The starting design was a nanobody modelled against a bacterial Ig-like domain (Group 2) from Oscillospiraceae, where it sat across an acidic helix and the stretch of chain preceding it. Residues are numbered sequentially along each chain, not by an antibody scheme.

Target: MKKWAVAITLMLAAALAGCGEERPRPAVHSDVDRIVVVAGETAEVPGLIEAPDAPDGWELVWEVGYTDIATADQDRKTVTGVTAGETNLLVLLKDQRGETQARSDISVVVAADTAAAAAAGPDAPRPHDGVFSEGEIASITAGALHYGQALGMAPDRWMTVKDDRHTEPLRLADYPTAGAEAVVELLRGDIRQLYDQGYKKFFVIAQRDESLSADWLLYVTYSK

Starting nanobody: QVQLQQSGGGLVQAGGSLRLSCAASGRTYSIRATGWFRQAPGKEREFVGGINLKDGSTTYADSVRGRFTISRDDAKATVYLQMNSLKPEDTAVYYCATLFGNYGIRIVNNYHIWGQGTQVTVSS

Structure prediction before any mutation:
Amino acid sequence: MKKWAVAITLMLAAALAGCGEERPRPAVHSDVDRIVVVAGETAEVPGLIEAPDAPDGWELVWEVGYTDIATADQDRKTVTGVTAGETNLLVLLKDQRGETQARSDISVVVAADTAAAAAAGPDAPRPHDGVFSEGEIASITAGALHYGQALGMAPDRWMTVKDDRHTEPLRLADYPTAGAEAVVELLRGDIRQLYDQGYKKFFVIAQRDESLSADWLLYVTYSK
Amino acid sequence: QVQLQQSGGGLVQAGGSLRLSCAASGRTYSIRATGWFRQAPGKEREFVGGINLKDGSTTYADSVRGRFTISRDDAKATVYLQMNSLKPEDTAVYYCATLFGNYGIRIVNNYHIWGQGTQVTVSS
């Protein structure tokens, strides 16, 4: 059974040892923690995987946990789905003797078809700047609106945070690693709770949090 | 927001039992799953077990299956890890974590909110 490795980027601060210098321990850095590919198809790995502090002669080596689920081509930076399932892309930093000195594990989901791939939710963690764009927030709030409508609540675009009852805002700064899908799920919880309490009208409103982070505050307004 | 408060843990003889607790507060309606992870000194954080709070299903790492059991008390928004037949190899800091969304519960990077950790030490 292949191990499910915890994806940890190792970064060690060097300790001064008298006159000697000790370099920071090398690490594997990855912009991506999850790849979704359709069985029988090949996808480019989205993002950057590197080991910028590695000594000369050390190399990155890609391995896949279960090759009957997925395969990888390191030179092309691609992953190919074989059979629907889950595995990992293991990115190993090996020294000149072939010993692994650092690693990063990236989740690989092979979906049976395009619909299953979309349902698997391939969203990366939050954007690299830590703040969703207005377009991304619009997509998030639309997803939450569609959920409330599916429950049977009626959206009312004329509601405002100032004039209407509303939830305590979802402060996105409190969820720094949550991608768009996680944020939609957080809002779905708020909406479901309001639905269970008998509220019939709602809206979802995004505002910039102008305090410390320039991140977003997401409100659900509501009424009977 | 979501906050997790862990309790339990401590020192126990091999073969003994402990129960860890993970109490959630805030937006508990949004939590889809709670996972338990552990980290021994010098090792990476590893999956122990998890529970899908929507349907109650559980899953466990092979190393603990049959010895550890996850349960919940929805009224207290609390998830428990019952650890039986403990071995010295189970010595680690144990963390609970929560995730939002319909993602695999065995994957550490799917978890967004983490508890503070509690030490479990199993003496031989």
């Amino acid at each position: 059974m292949k191990k499910w490795a915890v994806a940890i980027t190792l970064m060690l601060a060097a300790a001064l040892a008298g006159c000697g210098e000790e370099r920071p321990r090398p690490a594997v850095h990855s912009d991506v923690d999850r790849i979704v590919v359709v069985a029988g198809e090949t996808a480019e790995v989205p993002g950057l995987i590197e080991a910028p502090d590695a000594p000369d002669g050390w190399e990155l080596v890609w391995e896949v946990g279960y090759t009957d689920i997925a395969t990888a081509d390191q030179d092309r930076k691609t992953v190919t789905g074989v059979t629907a399932g889950e595995t990992n892309l293991l990115v190993l930093l090996k020294d000149q003797r072939g010993e692994t000195q650092a690693r990063s594990d990236i989740s690989v989901v092979v979906a049976a078809d395009t619909a299953a791939a979309a349902a698997a939710g391939p969203d990366a963690p939050r954007p690299h700047d830590g703040v969703f764009s207005e377009g991304e927030i619009a997509s998030i709030t639309a997803g939450a609106l569609h959920y409330g409508q599916a429950l049977g609540m009626a959206p009312d675009r004329w509601m405002t945070v100032k004039d209407d009852r509303h939830t305590e805002p979802l402060r996105l700064a409190d969820y720094p690693t949550a991608g768009a899908e996680a944020v939609v799920e957080l809002l779905r919880g708020d909406i479901r709770q309001l639905y269970d309490q008998g509220y019939k009208k709602f809206f979802v409103i995004a505002q910039r949090d102008e305090s410390l982070s320039a991140d977003w505050l997401l409100y659900v307004t509501y009424s009977k | 927001q979501v906050q997790l408060q862990q309790s339990g843990g401590g020192l126990v003889q091999a073969g003994g039992s402990l129960r860890l607790s993970c109490a959630a507060s805030g937006r508990t309606y949004s939590i889809r799953a709670t996972g338990w992870f552990r980290q021994a000194p010098g090792k990476e954080r590893e999956f122990v077990g998890g529970i899908n709070l929507k349907d109650g299903s559980t899953t466990y790492a092979d190393s603990v299956r049959g010895r550890f059991t996850i349960s919940r008390d929805d009224a207290k928004a609390t998830v428990y890890l019952q650890m039986n037949s403990l071995k010295p190899e189970d010595t680690a800091v144990y963390y609970c974590a929560t995730l939002f969304g319909n993602y695999g519960i065995r994957i550490v990077n799917n978890y967004h909110i983490w508890g503070q950790g509690t030490q479990v030490t199993v003496s031989s």

In the binder's CDR1, Arg27 formed a salt bridge with target Asp190, Tyr29 lay along the helix, and Ser30 met target Leu186. In CDR3, Phe100 rested on target Tyr175, Ala182, Glu185 and Leu186, while binder Gln1, Val2 and Ile113 also gathered around that tyrosine. All structures and outcomes here were computed, and none was measured in the laboratory.

In round 1, G56S+Y103K+I107V scored far below the starting design, which served as the baseline. Of these binder positions, only Tyr103 had reached the target, grazing its Asp123 and Glu181. Lysine might seem suited to those acids, but the variant could not be placed reliably, and the old contacts did not explain why.

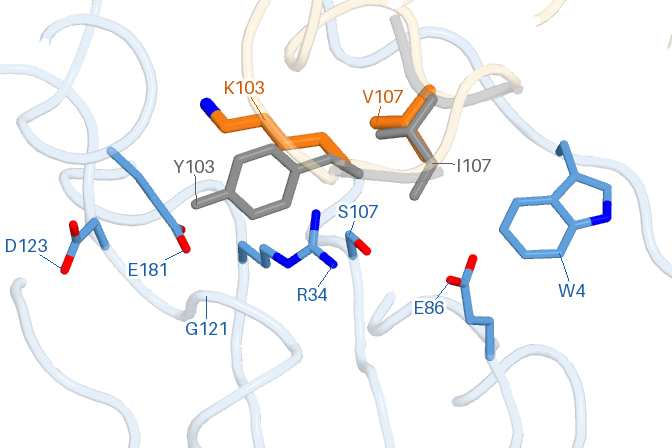
Y103K and I107V near target Asp123 and Glu181, with old side chains in gray, new ones in orange and target residues in blue. Dashes in these pictures mark polar contacts in a single prediction; the description keeps to bonds found in a majority of the models.

Round 2 tried N109F+N110W+Y111N+H112F, and computed binding fell sharply. Binder His112 had rested against target Ala178 and Ala182, and Tyr111 had brushed target Thr177. No dependable pose emerged; three new aromatic rings may have crowded this end of CDR3.

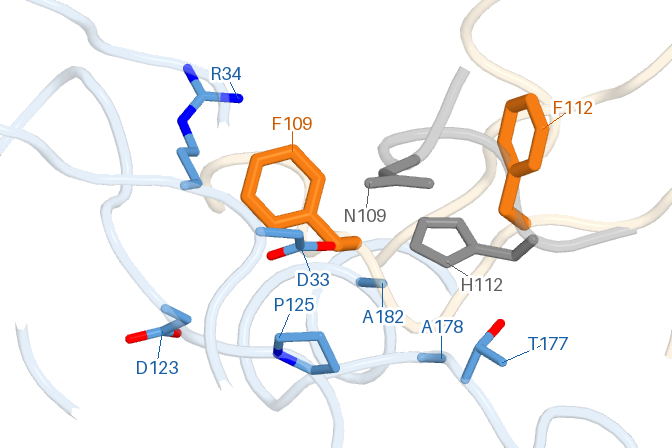
N109F and H112F, with target Thr177, Ala178 and Ala182.

Y29F+S30E+Y103F+G104A, in round 3, was predicted to bind much worse. It removed the hydroxyl of binder Tyr29, a residue that had hydrogen-bonded to target Asp196, and replaced Ser30, which had bonded to the backbone of target Leu186. The new pose was uncertain, but a glutamate could have been repelled by the acidic helix.

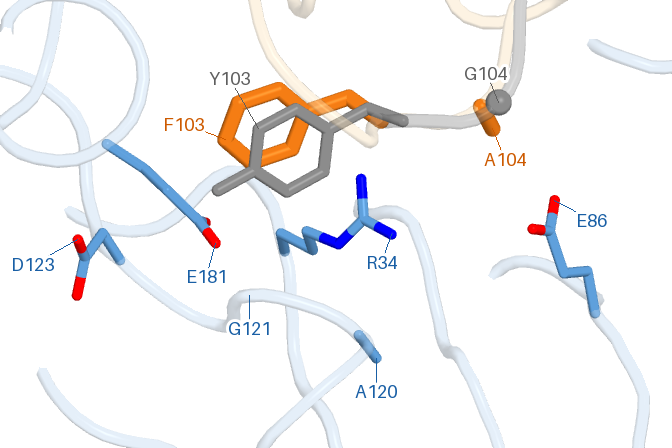
Y103F and G104A, with target Gly121, Asp123 and Glu181.

The round 4 changes, Y29S+I107K+V108L, were expected to hurt. Only binder Tyr29 had made lasting contacts, covering target Gly189, Arg192 and Gln193. Serine is too short to span that surface, a plausible cause, although the variant gave no trustworthy structure to check.

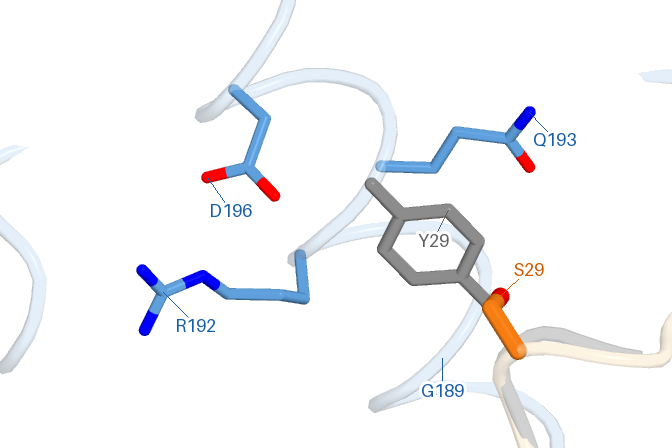
Y29S beside target Gly189, Arg192, Gln193 and Asp196.

In round 5, R27W+Y103Q+N109Y was computed to be strongly unfavorable. Binder Arg27 had paired with target Asp190 and hydrogen-bonded to the backbone of target Glu168 and Pro169. Tryptophan has neither the charge nor the multiple donors of arginine, which may be why no clear binding mode appeared.

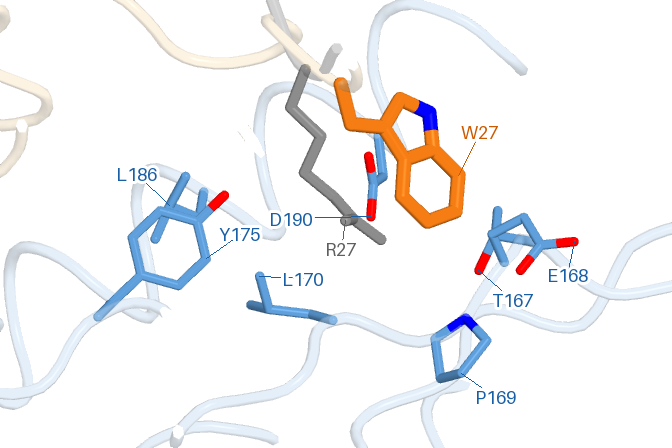
R27W among target Glu168, Pro169, Leu170 and Asp190.

Round 6 combined R27W+Y29L+F100Y+N109I and scored far below the baseline. Besides replacing two CDR1 contact residues, it added a hydroxyl to binder Phe100, whose ring had occupied a largely nonpolar patch. Burying an unpaired hydroxyl is costly, but with the placement unresolved and several contacts altered, no single change could be blamed.

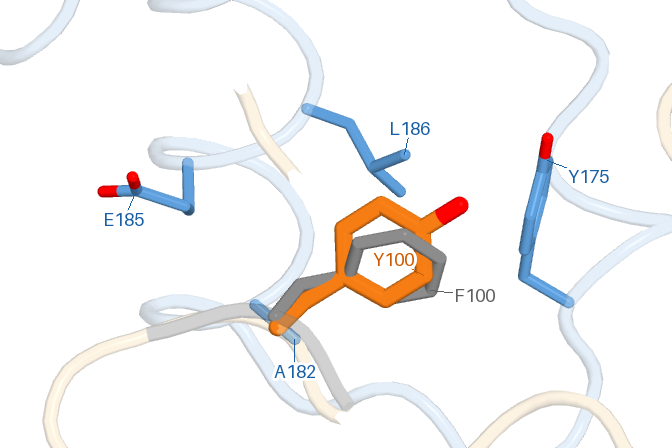
F100Y with target Tyr175, Ala182, Glu185 and Leu186.

With K54D+G56S+G101L+V108P in round 7, computed binding was essentially unchanged, and the baseline stayed. Binder Gly101 had only skimmed target Glu185, whereas Leu101 leaned on target Glu181 and Ala182. The other changed residues remained out of contact. The nanobody also adopted a different pose, so the added packing may have been offset elsewhere.

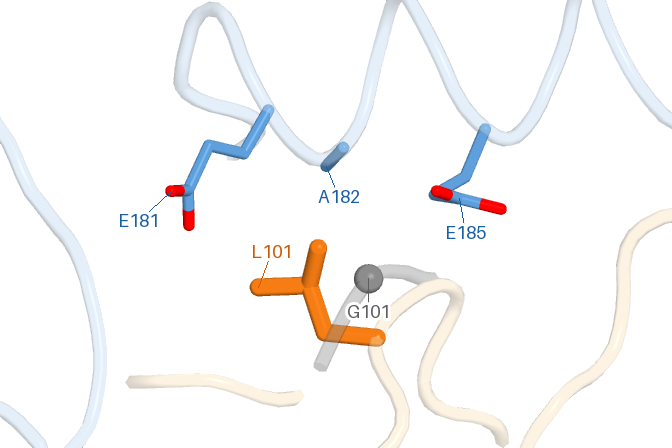
G101L beside target Glu181, Ala182 and Glu185.

In round 8, K54D+L99G+G101L+V108P was predicted to bind better and became the baseline. Binder Leu101 again covered target Glu181 and Ala182. As the pose shifted, binder Tyr29 left target Arg192 and gained a hydrogen bond to Asp190, while binder Gln1 and Ser30 each lost a bond to the target backbone. This variant differed from the previous one only in having glycines at 56 and 99. Neither position held the target, suggesting an indirect benefit through loop shape.

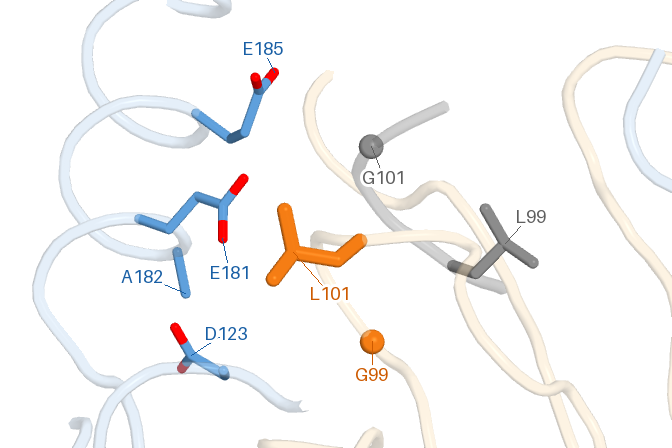
G101L and L99G, with target Glu181, Ala182 and Glu185.

Round 9 added S30W+L101K+Y103Q+G104E, and computed binding went down. Binder Trp30 reached beyond target Leu186 to Leu170, Tyr175 and Asp190, and binder Lys101 formed a salt bridge with target Glu181. However, position 101 lost target Ala182, binder Arg27 slipped off target Leu170, and Gln103 did not keep the hydrogen bond and packing that Tyr103 had established with target Glu181. The new contacts apparently did not repay these losses.

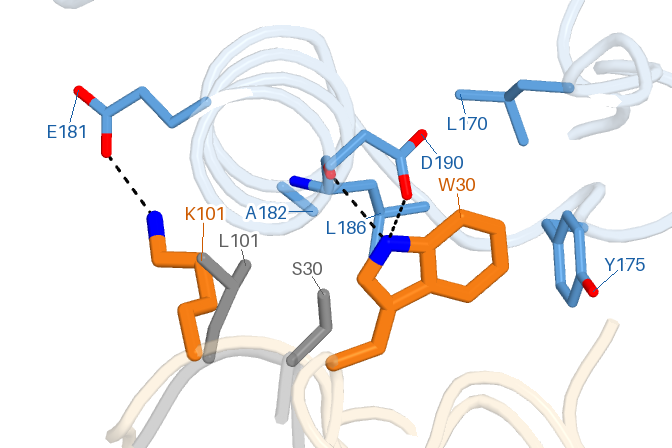
S30W and L101K, with target Leu170, Tyr175, Glu181 and Asp190.

S30I+R32T+Y103N+G104W, in round 10, scored far below the baseline. Binder Arg32 had by then formed a salt bridge with target Glu185, which threonine could not preserve, and Asn103 was probably too short to reach target Glu181. Releasing both acids may explain the lack of a settled pose.

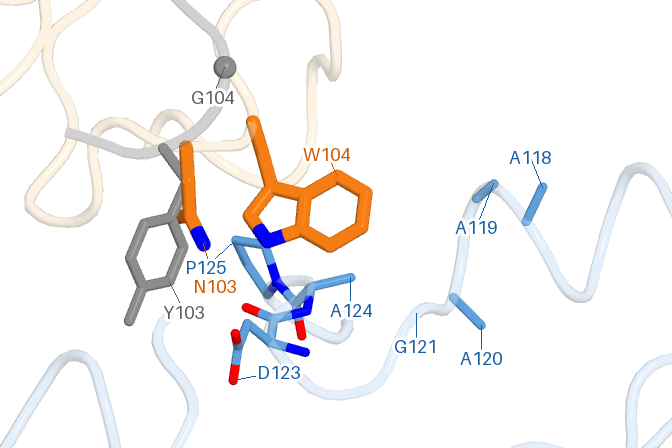
Y103N and G104W, with target Ala120, Gly121 and Asp123.

In round 11, R32K+R106L+I107T was expected to hurt considerably. Lysine kept the positive charge facing target Glu185, binder Arg106 had no regular partner, and binder Ile107 had lain against target Arg34 and Ser107. The variant's position was uncertain, and these contacts offered no clear explanation.

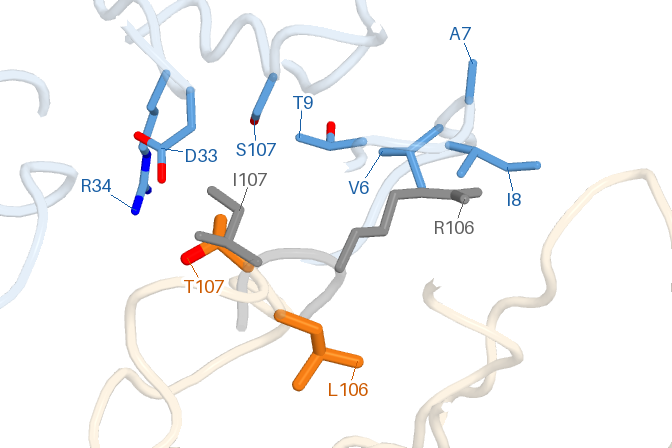
I107T and R106L, with target Thr9, Arg34 and Ser107.

Round 12 tried R32K+A33L+I107T, which scored above the baseline and replaced it. In a shifted pose, binder Lys32 retained the salt bridge to target Glu185, and Thr107 now touched and hydrogen-bonded to target Thr9. Binder Leu33 made no lasting contact. Since the other two changes were shared with round 11, the difference lay in adding Leu33, keeping Arg106, or both.

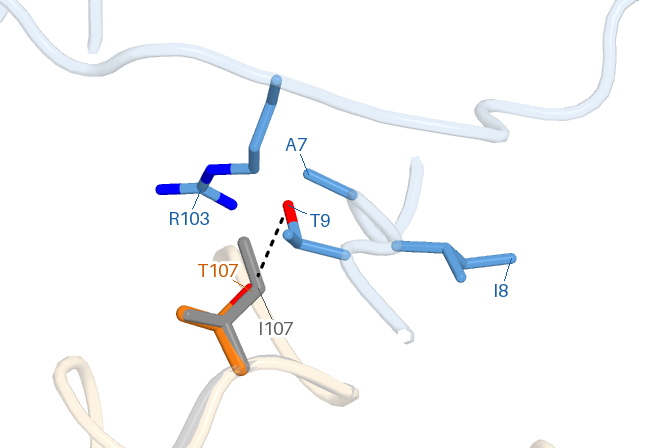
I107T beside target Ala7, Ile8 and Thr9.

With I31L+T34M+D55G+G104S in round 13, computed binding went up, and the changes were carried forward. None of these residues held the target steadily before or after. The nanobody moved, however, bringing its Phe100 against target Ala182 and its Tyr103 away from target Gly65 and Leu90. The changes may have helped seat the loops on the helix.

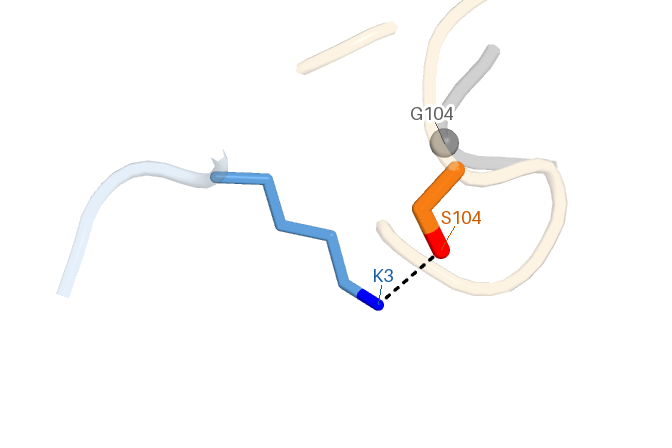
G104S with target Lys3.

Y29Q+L53S+S104I, in round 14, was predicted to bind far worse. Binder Tyr29 had covered target Gly189 and Gln193 and hydrogen-bonded to Asp190; glutamine lost that bond and scarcely reached the other two. Binder Gln1 also lost its bond to the backbone of target Arg171 as the pose shifted. Positions 53 and 104 stayed out of contact, making the missing ring the likeliest cause.

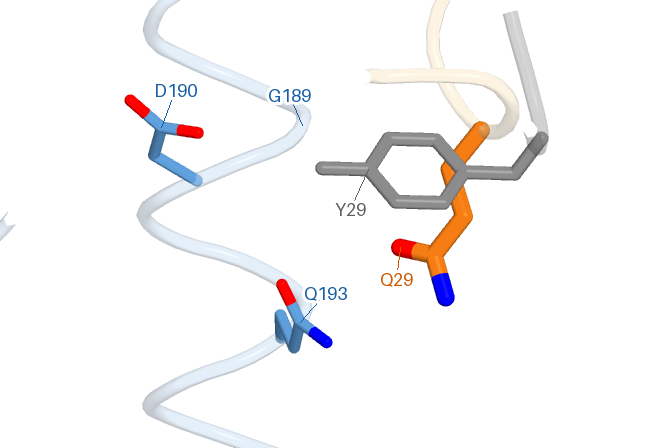
Y29Q beside target Gly189, Asp190 and Gln193.

In round 15, R27H+Y29R+D54W+F100M was computed to be highly unfavorable. It replaced both binder residues bonded to target Asp190, together with the ring lying on target Tyr175, Ala182 and Leu186. No reliable complex resulted. Histidine, shorter and mostly neutral, was unlikely to reproduce the arginine salt bridge.

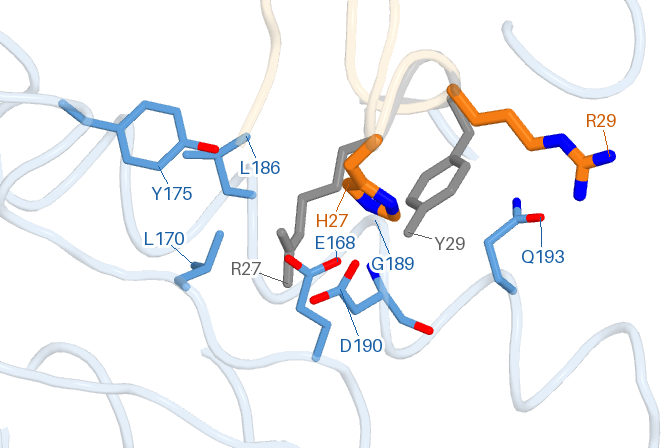
Y29R and R27H, with target Leu170, Gly189, Asp190 and Gln193.

Round 16 introduced Y29G+K32W+G55A+L101W, and computed binding dropped steeply. The binder lost its Tyr29 ring and the Lys32 charge that had paired with target Glu185. Tryptophan may also have been too bulky where Leu101 had fitted against target Glu181, Ala182 and Glu185, though the pose was too uncertain to tell.

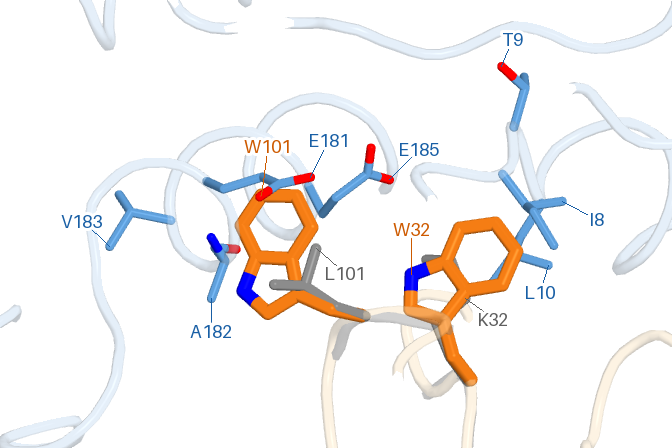
L101W and K32W, with target Glu181, Ala182 and Glu185.

The best design was therefore that of round 13, predicted to bind far better than the start. It carried K54D+L99G+G101L+V108P, R32K+A33L+I107T and I31L+T34M+D55G+G104S, and its interface was modelled with confidence.

Final nanobody: QVQLQQSGGGLVQAGGSLRLSCAASGRTYSLKLMGWFRQAPGKEREFVGGINLDGGSTTYADSVRGRFTISRDDAKATVYLQMNSLKPEDTAVYYCATGFLNYSIRTPNNYHIWGQGTQVTVSS

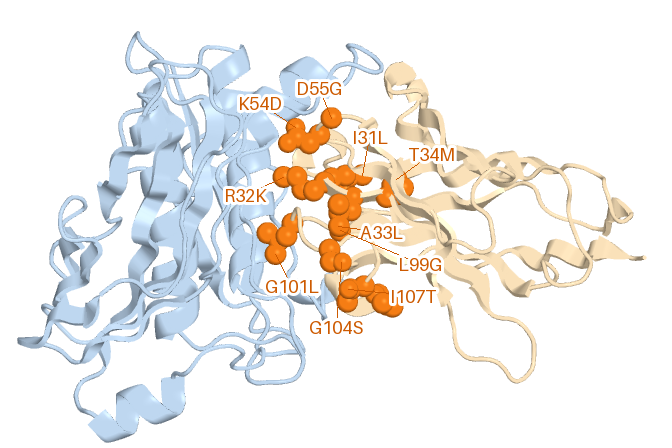
The final complex, with the target in pale blue, the binder in pale orange and side chains that differ from the start as orange spheres.

The predictions favored a binder that met the acids of the target helix with positive charges and hydrogen-bond donors: Arg27 and Tyr29 for target Asp190, lysine or arginine at 32 for target Glu185, and Tyr103 for target Glu181. They also favored covering the helix's small and nonpolar residues, with the Tyr29 ring over target Gly189, Phe100 on target Ala182 and Leu186, and a medium-sized leucine at 101 alongside. Binder Gln1, Val2, Phe100 and Ile113 enclosed target Tyr175, while Ser30 and His112 touched target Leu186 and Ala178, respectively.

The predictions disfavored every variant that replaced binder Arg27, Tyr29, Phe100 or Tyr103, enlarged Ser30, removed the charge at 32, or put lysine or tryptophan at 101, although these changes always came with others. The computed gains came from keeping that core, adding modest packing at its edge and adjusting nearby loop residues, most of which did not themselves touch the target.